Biochemist: The target is a DUF4325 domain-containing protein from Nitrospinota: MKIKLAEVIGEQLASIDDGKKLFDLLMPVMKEKQNAVLDLSGVKTLLTPFLHGGIGPLFDFYDKGMIMARLSIANASAEQLKKINEYIDNTDRRDTQSTHREIMEDLFDEDDLNDLGM

The starting nanobody, numbered sequentially along its chain, is: QVQLQESGGGLVQAGGSLRLSCAASGSISDDVFWTWYRQAPGKQREWVATMEPGGILDYASSVEGRFTLSRDNAKNTVYLQMNSLKPEDTAVYYCNLETDEDHYWGQGTQVTVSS

Predicted structure:
Amino acid sequence: MKIKLAEVIGEQLASIDDGKKLFDLLMPVMKEKQNAVLDLSGVKTLLTPFLHGGIGPLFDFYDKGMIMARLSIANASAEQLKKINEYIDNTDRRDTQSTHREIMEDLFDEDDLNDLGM
Amino acid sequence: QVQLQESGGGLVQAGGSLRLSCAASGSISDDVFWTWYRQAPGKQREWVATMEPGGILDYASSVEGRFTLSRDNAKNTVYLQMNSLKPEDTAVYYCNLETDEDHYWGQGTQVTVSS
Repeated sequence: MKIKLAEVIGEQLASIDDGKKLFDLLMPVMKEKQNAVLDLSGVKTLLTPFLHGGIGPLFDFYDKGMIMARLSIANASAEQLKKINEYIDNTDRRDTQSTHREIMEDLFDEDDLNDLGM
Repeated sequence: QVQLQESGGGLVQAGGSLRLSCAASGSISDDVFWTWYRQAPGKQREWVATMEPGGILDYASSVEGRFTLSRDNAKNTVYLQMNSLKPEDTAVYYCNLETDEDHYWGQGTQVTVSS
């Protein structure tokens, strides 16, 4: 599925609210294990609040590996691509830290966790 | 329930400086995006600069090196220090505050740079 951001959302991708429009398009794609291409043709402004609204909430449901496997970027400038990559890396780093206890629970089976009183 | 009030606009000669303020009334979280936009008559609104959560600063290429964002958390106020002003910086400057739940705009402050 190819999403032309400038046509579907706008040329100035600056707000969390505009980002939520992107999230609403991406969530069905992720649920159906489909691929999405974000086409940045015609995009004049790409800001972190937009990425926070559109890509950030995907980390509540999927890890970086799955997001990067399903999501590709087309026609982005080097600065736009850098901003997207930095956002994803920073957000993944934050999620990894917040789920550190969950990682430890995955190392133990449920019977061991129950025996430990967890 | 949050109200934004810009101040510090005015008339200045090219090469001069102004400091814009955007004060928020009411309770705001630390996880907010503060953005300055500007709009000249008959033109599209243009992004100027954004302060992200955690204090990360981002600037439009047209103002980078000349404009500086800063914040006073005790006053719930963001500042835009504008140096080396050019006639093309003439516009109404708008403050914007955005959270996951809310989106607020100020009324705007006029900046006019004479040649």

Structural biologist: All structures and outcomes here are a model's predictions, plausible but unverified by measurement.

Biochemist: Phe33, in the binder's CDR1, rests against target Ile16, Thr48, Pro49 and His52. Does the binder bind the target better with Phe33Ile?

Structural biologist: No, it is predicted to bind worse. The model finds no reliable placement for this design. Isoleucine probably cannot cover that patch as a broad aromatic ring does, so Phe33 stays.

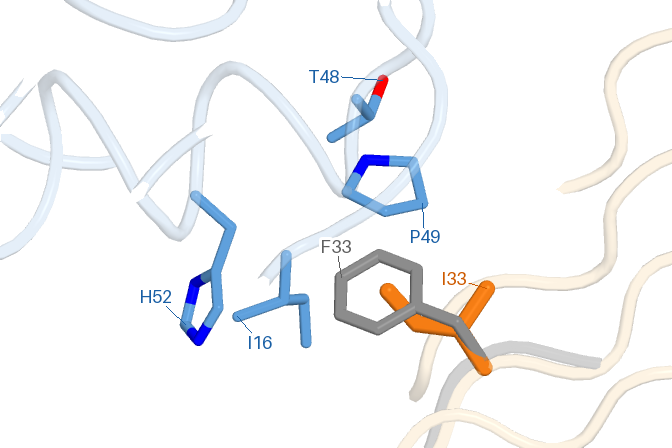
Phe33Ile on the starting pose, with the old side chain gray, the new one orange, and target Ile16, Thr48, Pro49 and His52 blue. Dashes in these pictures mark polar contacts in a single prediction; some don't hold up in repeat predictions, and the text doesn't count them.

Biochemist: In CDR3, Glu98 touches target Ser15 and Ile16 and hydrogen-bonds to the Ile16 backbone. Does Glu98Ile make this a better binder?

Structural biologist: No, a worse one in the predictions, with an uncertain pose. An isoleucine side chain cannot accept a hydrogen bond, which likely leaves the target backbone without a partner.

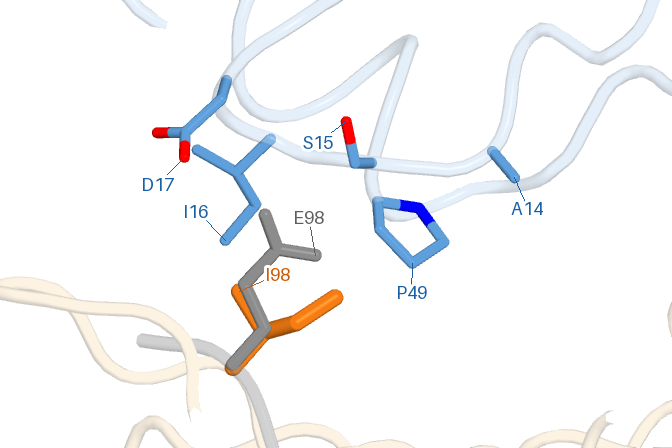
Glu98Ile on the starting pose, near target Ser15, Ile16 and Asp17.

Biochemist: Thr99 in CDR3 only grazes target Ile16. Does Thr99Tyr compromise binding relative to the parent, the best design so far?

Structural biologist: Yes, it compromises predicted binding, and no dependable pose emerges. So faint an original contact doesn't explain the loss, though the bulky ring might disturb the loop.

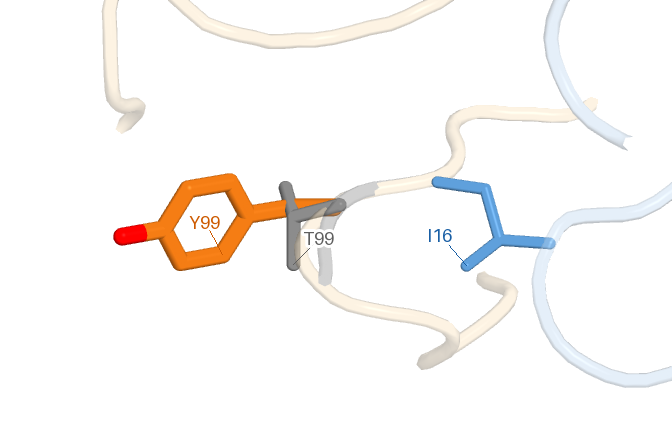
Thr99Tyr on the parent's pose, beside target Ile16.

Biochemist: His103 in CDR3 makes marginal contact with target Asp17. Is His103Asn a gain, a loss or neutral for binding?

Structural biologist: A predicted gain, and this design becomes the parent. Asn103 also only brushes Asp17, so the contacts offer no clear reason.

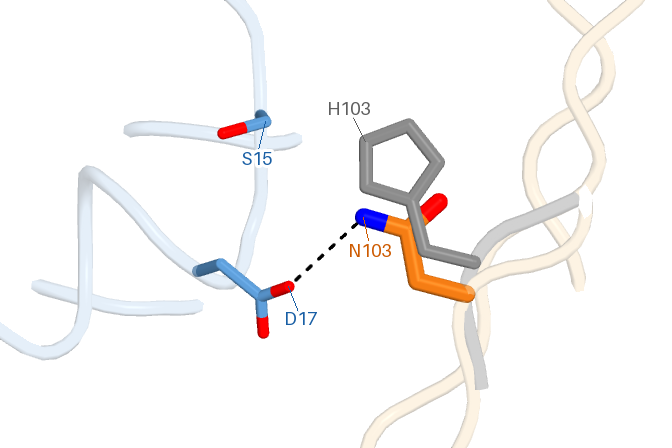
His103Asn beside target Ser15 and Asp17.

Biochemist: Asp100 in CDR3 hydrogen-bonds to target His52 and, through its own backbone, to target Lys20. Is binding better with Asp100Leu?

Structural biologist: Yes, the model expects better binding. Leu100 keeps the backbone bond and lies against His52 instead of hydrogen-bonding to it. Nonpolar contact with that ring may be worth more than a bond from a charged group that must shed water. The mutation carries forward alongside Asn103.

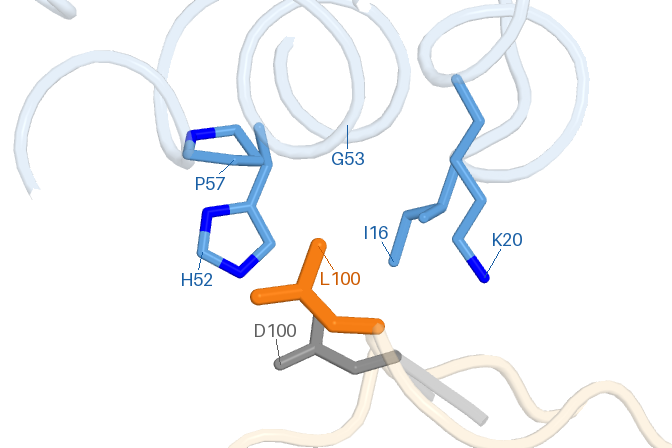
Asp100Leu among target Ile16, Lys20 and His52.

Biochemist: Back to the binder's Phe33, on target Ile16, Thr48, Pro49 and His52. Does Phe33Arg make a better binder?

Structural biologist: No, a far worse one by prediction, and the model cannot place it with confidence. A flexible, charged side chain probably suits this largely nonpolar patch poorly. As with isoleucine, the aromatic ring seems to be missed.

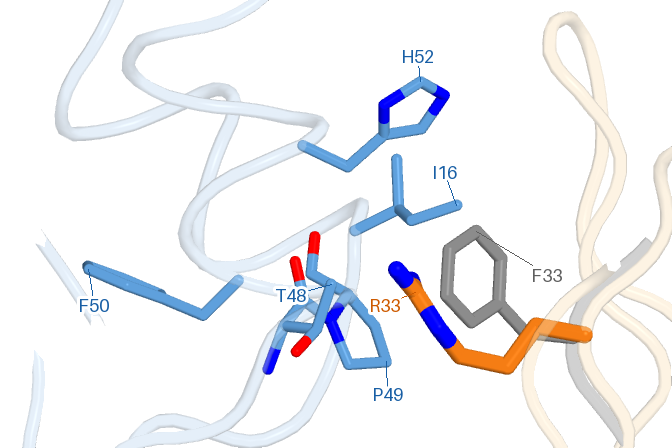
Phe33Arg on the parent's pose, with target Ile16, Thr48, Pro49 and His52.

Biochemist: The binder's Leu100 contacts target His52 and has that backbone bond to Lys20. Does Leu100His compromise binding relative to the parent?

Structural biologist: Yes, predicted binding suffers greatly. His100 keeps the backbone bond, touches target Ile16 and His52, and hydrogen-bonds to the latter. Elsewhere, the backbone of framework Trp47 loses a hydrogen bond to target Gln12. The polar ring may shift the binder's seating, at a cost the new contacts don't repay.

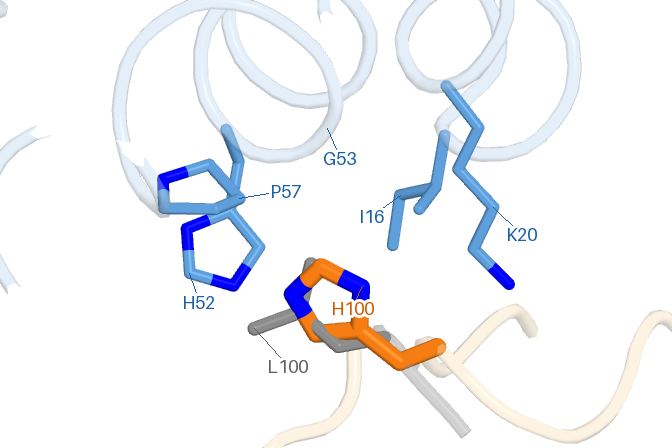
Leu100His among target Ile16, Lys20 and His52.

Biochemist: Glu52 in the binder's CDR2 sits against target Thr48 and hydrogen-bonds to it. Would you label Glu52Asp a gain, a loss or neutral?

Structural biologist: A computed loss. Asp52 has no consistent contact with the target, although binder Thr50 now meets target Pro49. Aspartate keeps the charge but is one carbon shorter, so reach is the likely problem.

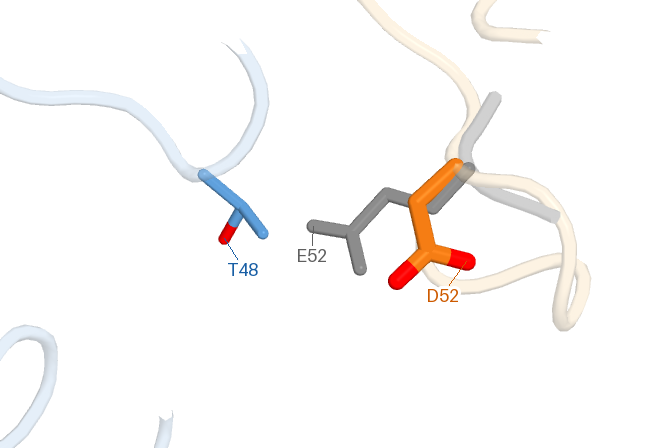
Glu52Asp beside target Thr48.

Biochemist: The parent therefore keeps Glu52 and its bond to target Thr48. Does it bind better with Glu52Thr?

Structural biologist: No, far worse, the model predicts. Thr52 touches Thr48 without the hydrogen bond, and binder Thr50 again picks up target Pro49. Both replacements lose the bond, suggesting that glutamate's length and acceptor group matter together.

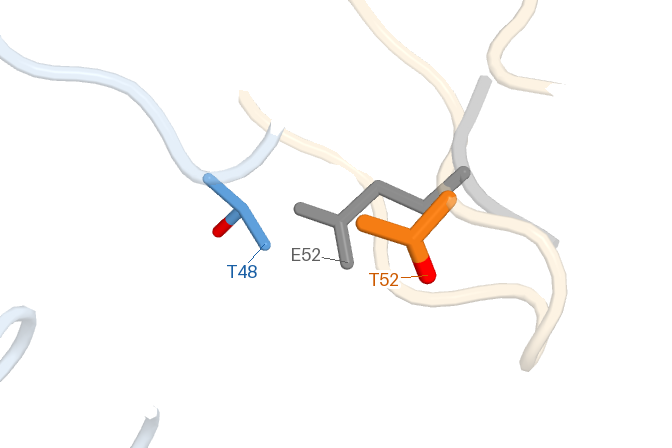
Glu52Thr beside target Thr48.

Biochemist: In the parent, Thr50 of CDR2 scarcely reaches target Leu47 and Pro49. Does Thr50Leu make this a better binder?

Structural biologist: Yes, in the predictions it does. Leu50 settles against both residues, probably because a longer hydrophobic side chain fills the gap to this nonpolar surface. It joins Leu100 and Asn103 in the parent.

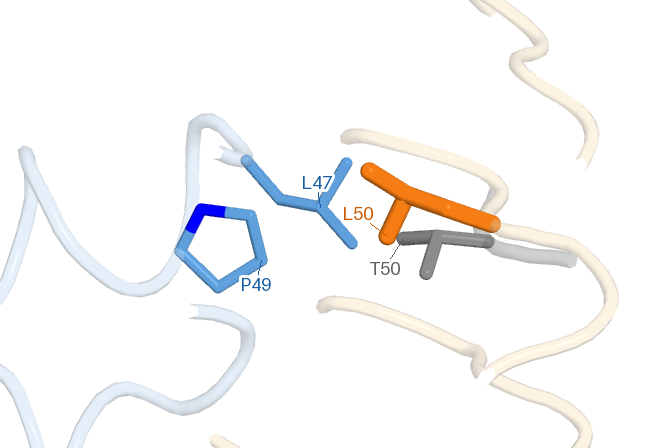
Thr50Leu with target Leu47 and Pro49.

Biochemist: Asp58 in CDR2 forms a salt bridge with target Lys83. Does Asp58Glu compromise binding?

Structural biologist: No, predicted binding roughly matches the parent's. Glu58 makes the same salt bridge, and the flexible lysine presumably accommodates the extra length. The parent retains Asp58.

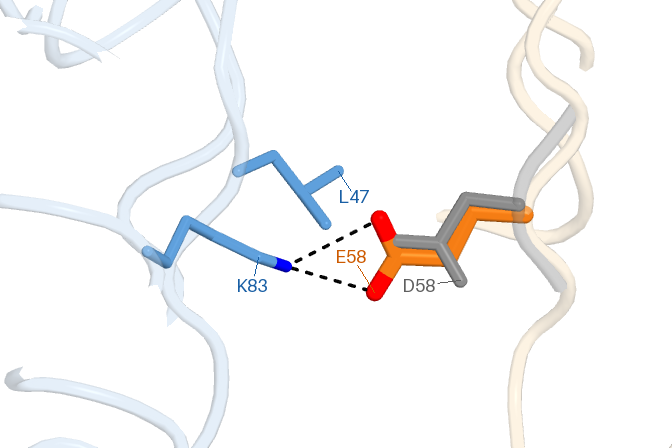
Asp58Glu with target Leu47 and Lys83.

Biochemist: Consider binder Leu100 again, against target His52 with its backbone bonded to Lys20. Is Leu100Tyr a gain, a loss or neutral?

Structural biologist: A modelled loss. Tyr100 preserves the backbone bond and touches target Ile16, Lys20 and Pro57, but no longer rests on His52. The ring may be too large to sit where leucine does.

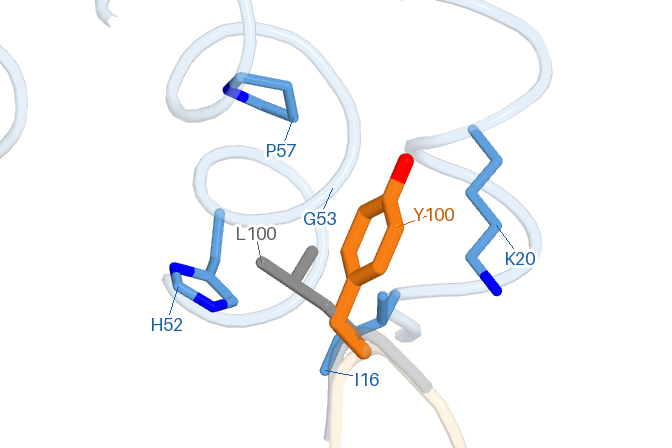
Leu100Tyr among target Ile16, Lys20, His52 and Pro57.

Biochemist: The binder's Asp58 still pairs with target Lys83. Is the target bound better with Asp58Tyr?

Structural biologist: No, predicted binding is far worse. The salt bridge disappears, and Tyr58 only skims target Thr48. Since glutamate is tolerated, the negative charge looks like the important feature.

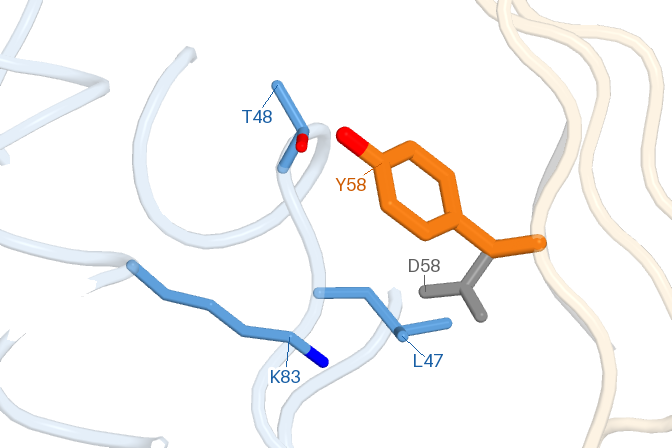
Asp58Tyr with target Leu47, Thr48 and Lys83.

Biochemist: In the current parent, Asn103 hydrogen-bonds to target Asp17. Does the reversion Asn103His make a better binder?

Structural biologist: No, a worse one, as modelled. His103 also bonds to Asp17, but binder Glu98 loses its hydrogen bond to the Asp17 backbone. The smaller asparagine may let Glu98 sit more favorably, which would also fit the earlier gain from His103Asn.

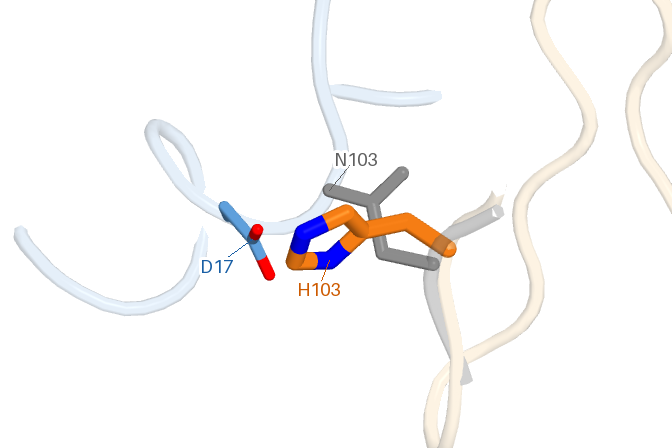
Asn103His beside target Asp17.

Biochemist: The binder's Leu50 lies against target Leu47 and Pro49. Does Leu50Met compromise binding relative to the parent?

Structural biologist: Yes, it is expected to. Met50 keeps the contact with Pro49 but loses Leu47. Hydrophobicity alone seems insufficient: leucine's length and branching probably span the pair better than either methionine or threonine can.

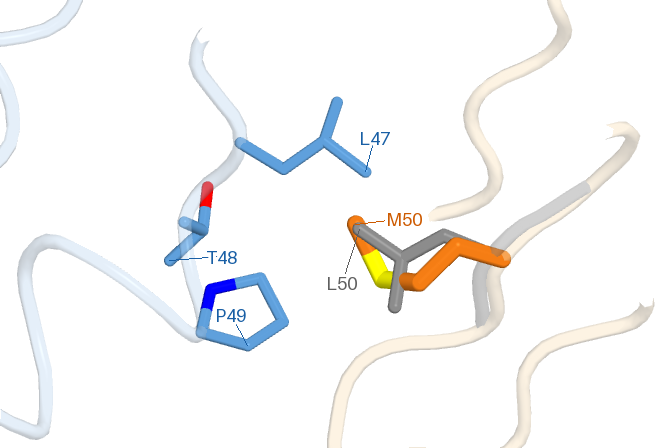
Leu50Met with target Leu47, Thr48 and Pro49.

Biochemist: Binder Leu100 meets target His52 with its side chain and Lys20 with its backbone. How would you label Leu100Gly: gain, loss or neutral?

Structural biologist: A large predicted loss. Only the backbone bond to Lys20 survives. Removing the side chain gives up the packing against His52 and may also loosen CDR3.

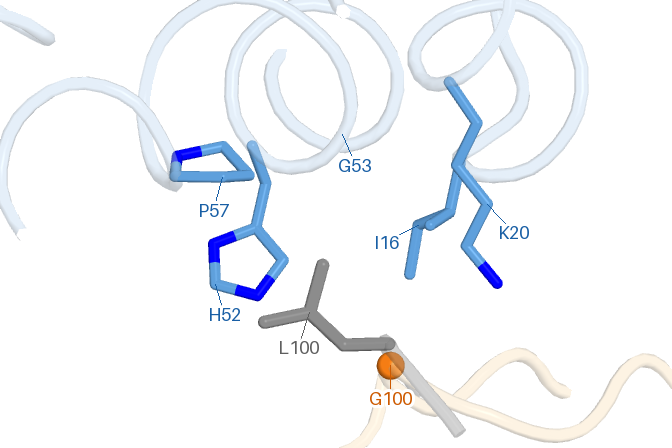
Leu100Gly among target Ile16, Lys20 and His52.

Biochemist: Binder Glu98 touches target Ser15 and Ile16 and bonds to the backbones of Ile16 and Asp17, but it lies close to Asp17's negative charge. Is binding better with Glu98Phe?

Structural biologist: No, it is computed to be far worse, with no trustworthy pose. Like isoleucine, phenylalanine removes the like charge but cannot make those hydrogen bonds. Their value apparently outweighs any repulsion.

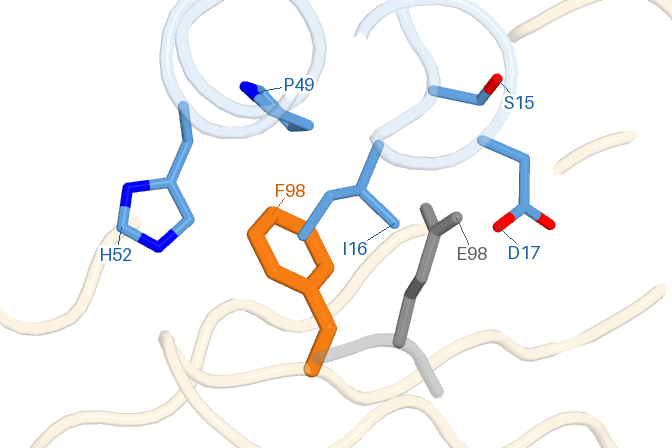
Glu98Phe near target Ser15, Ile16 and Asp17.

Biochemist: The parent still has Leu100 on target His52, with its backbone bond to Lys20. Does Leu100Gln make it a better binder?

Structural biologist: No, a far worse one in the predictions. Its placement is too uncertain to assign contacts. Glutamine is close to leucine in size but polar, which supports a preference for nonpolar packing here.

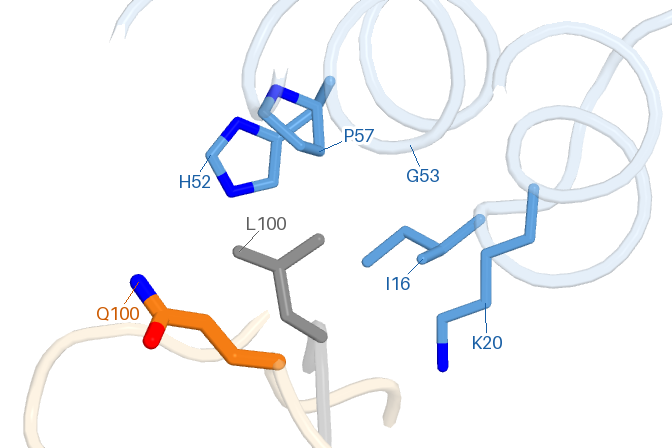
Leu100Gln on the parent's pose, among target Ile16, Lys20 and His52.

Biochemist: Which design is best overall?

Structural biologist: The one combining Thr50Leu, Asp100Leu and His103Asn. It is predicted to bind far better than the starting nanobody, and its interface is modelled with confidence.

Its sequence is: QVQLQESGGGLVQAGGSLRLSCAASGSISDDVFWTWYRQAPGKQREWVALMEPGGILDYASSVEGRFTLSRDNAKNTVYLQMNSLKPEDTAVYYCNLETLEDNYWGQGTQVTVSS

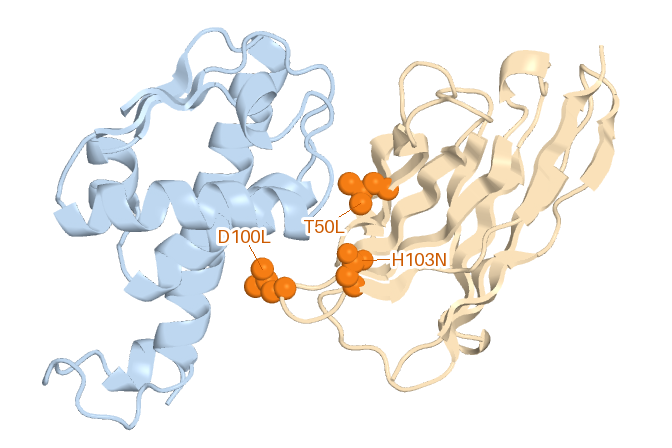
The whole complex, with the target pale blue, the binder pale orange, and binder Leu50, Leu100 and Asn103 as orange spheres.

Biochemist: So what does this target want from a binder?

Structural biologist: The predictions favor nonpolar side chains of the right shape at three binder positions: aromatic Phe33 over target Ile16, Thr48, Pro49 and His52, Leu50 across target Leu47 and Pro49, and Leu100 against target His52, with its backbone bonded to Lys20.

They also favor acidic anchors. Binder Glu52 reaches target Thr48, aspartate or glutamate at 58 pairs with target Lys83, and Glu98 holds the target backbone at Ile16 and Asp17. Asn103 bonds to Asp17 and may help Glu98. In the framework, the Arg45 and Trp47 backbones bond to target Gln12, and Trp47 rests on target Thr45 and Leu47, though no mutation tests their importance.

The predictions argue against replacing the ring at binder position 33 with isoleucine or arginine, shortening 52, removing the charge at 58, or making 98 hydrophobic. They also disfavor methionine at 50, tyrosine at 99, histidine at 103, and polar, aromatic or absent side chains at 100. Extra contacts alone don't improve predicted binding, so judge a side chain by how it fits its patch and whether the surrounding bonds survive.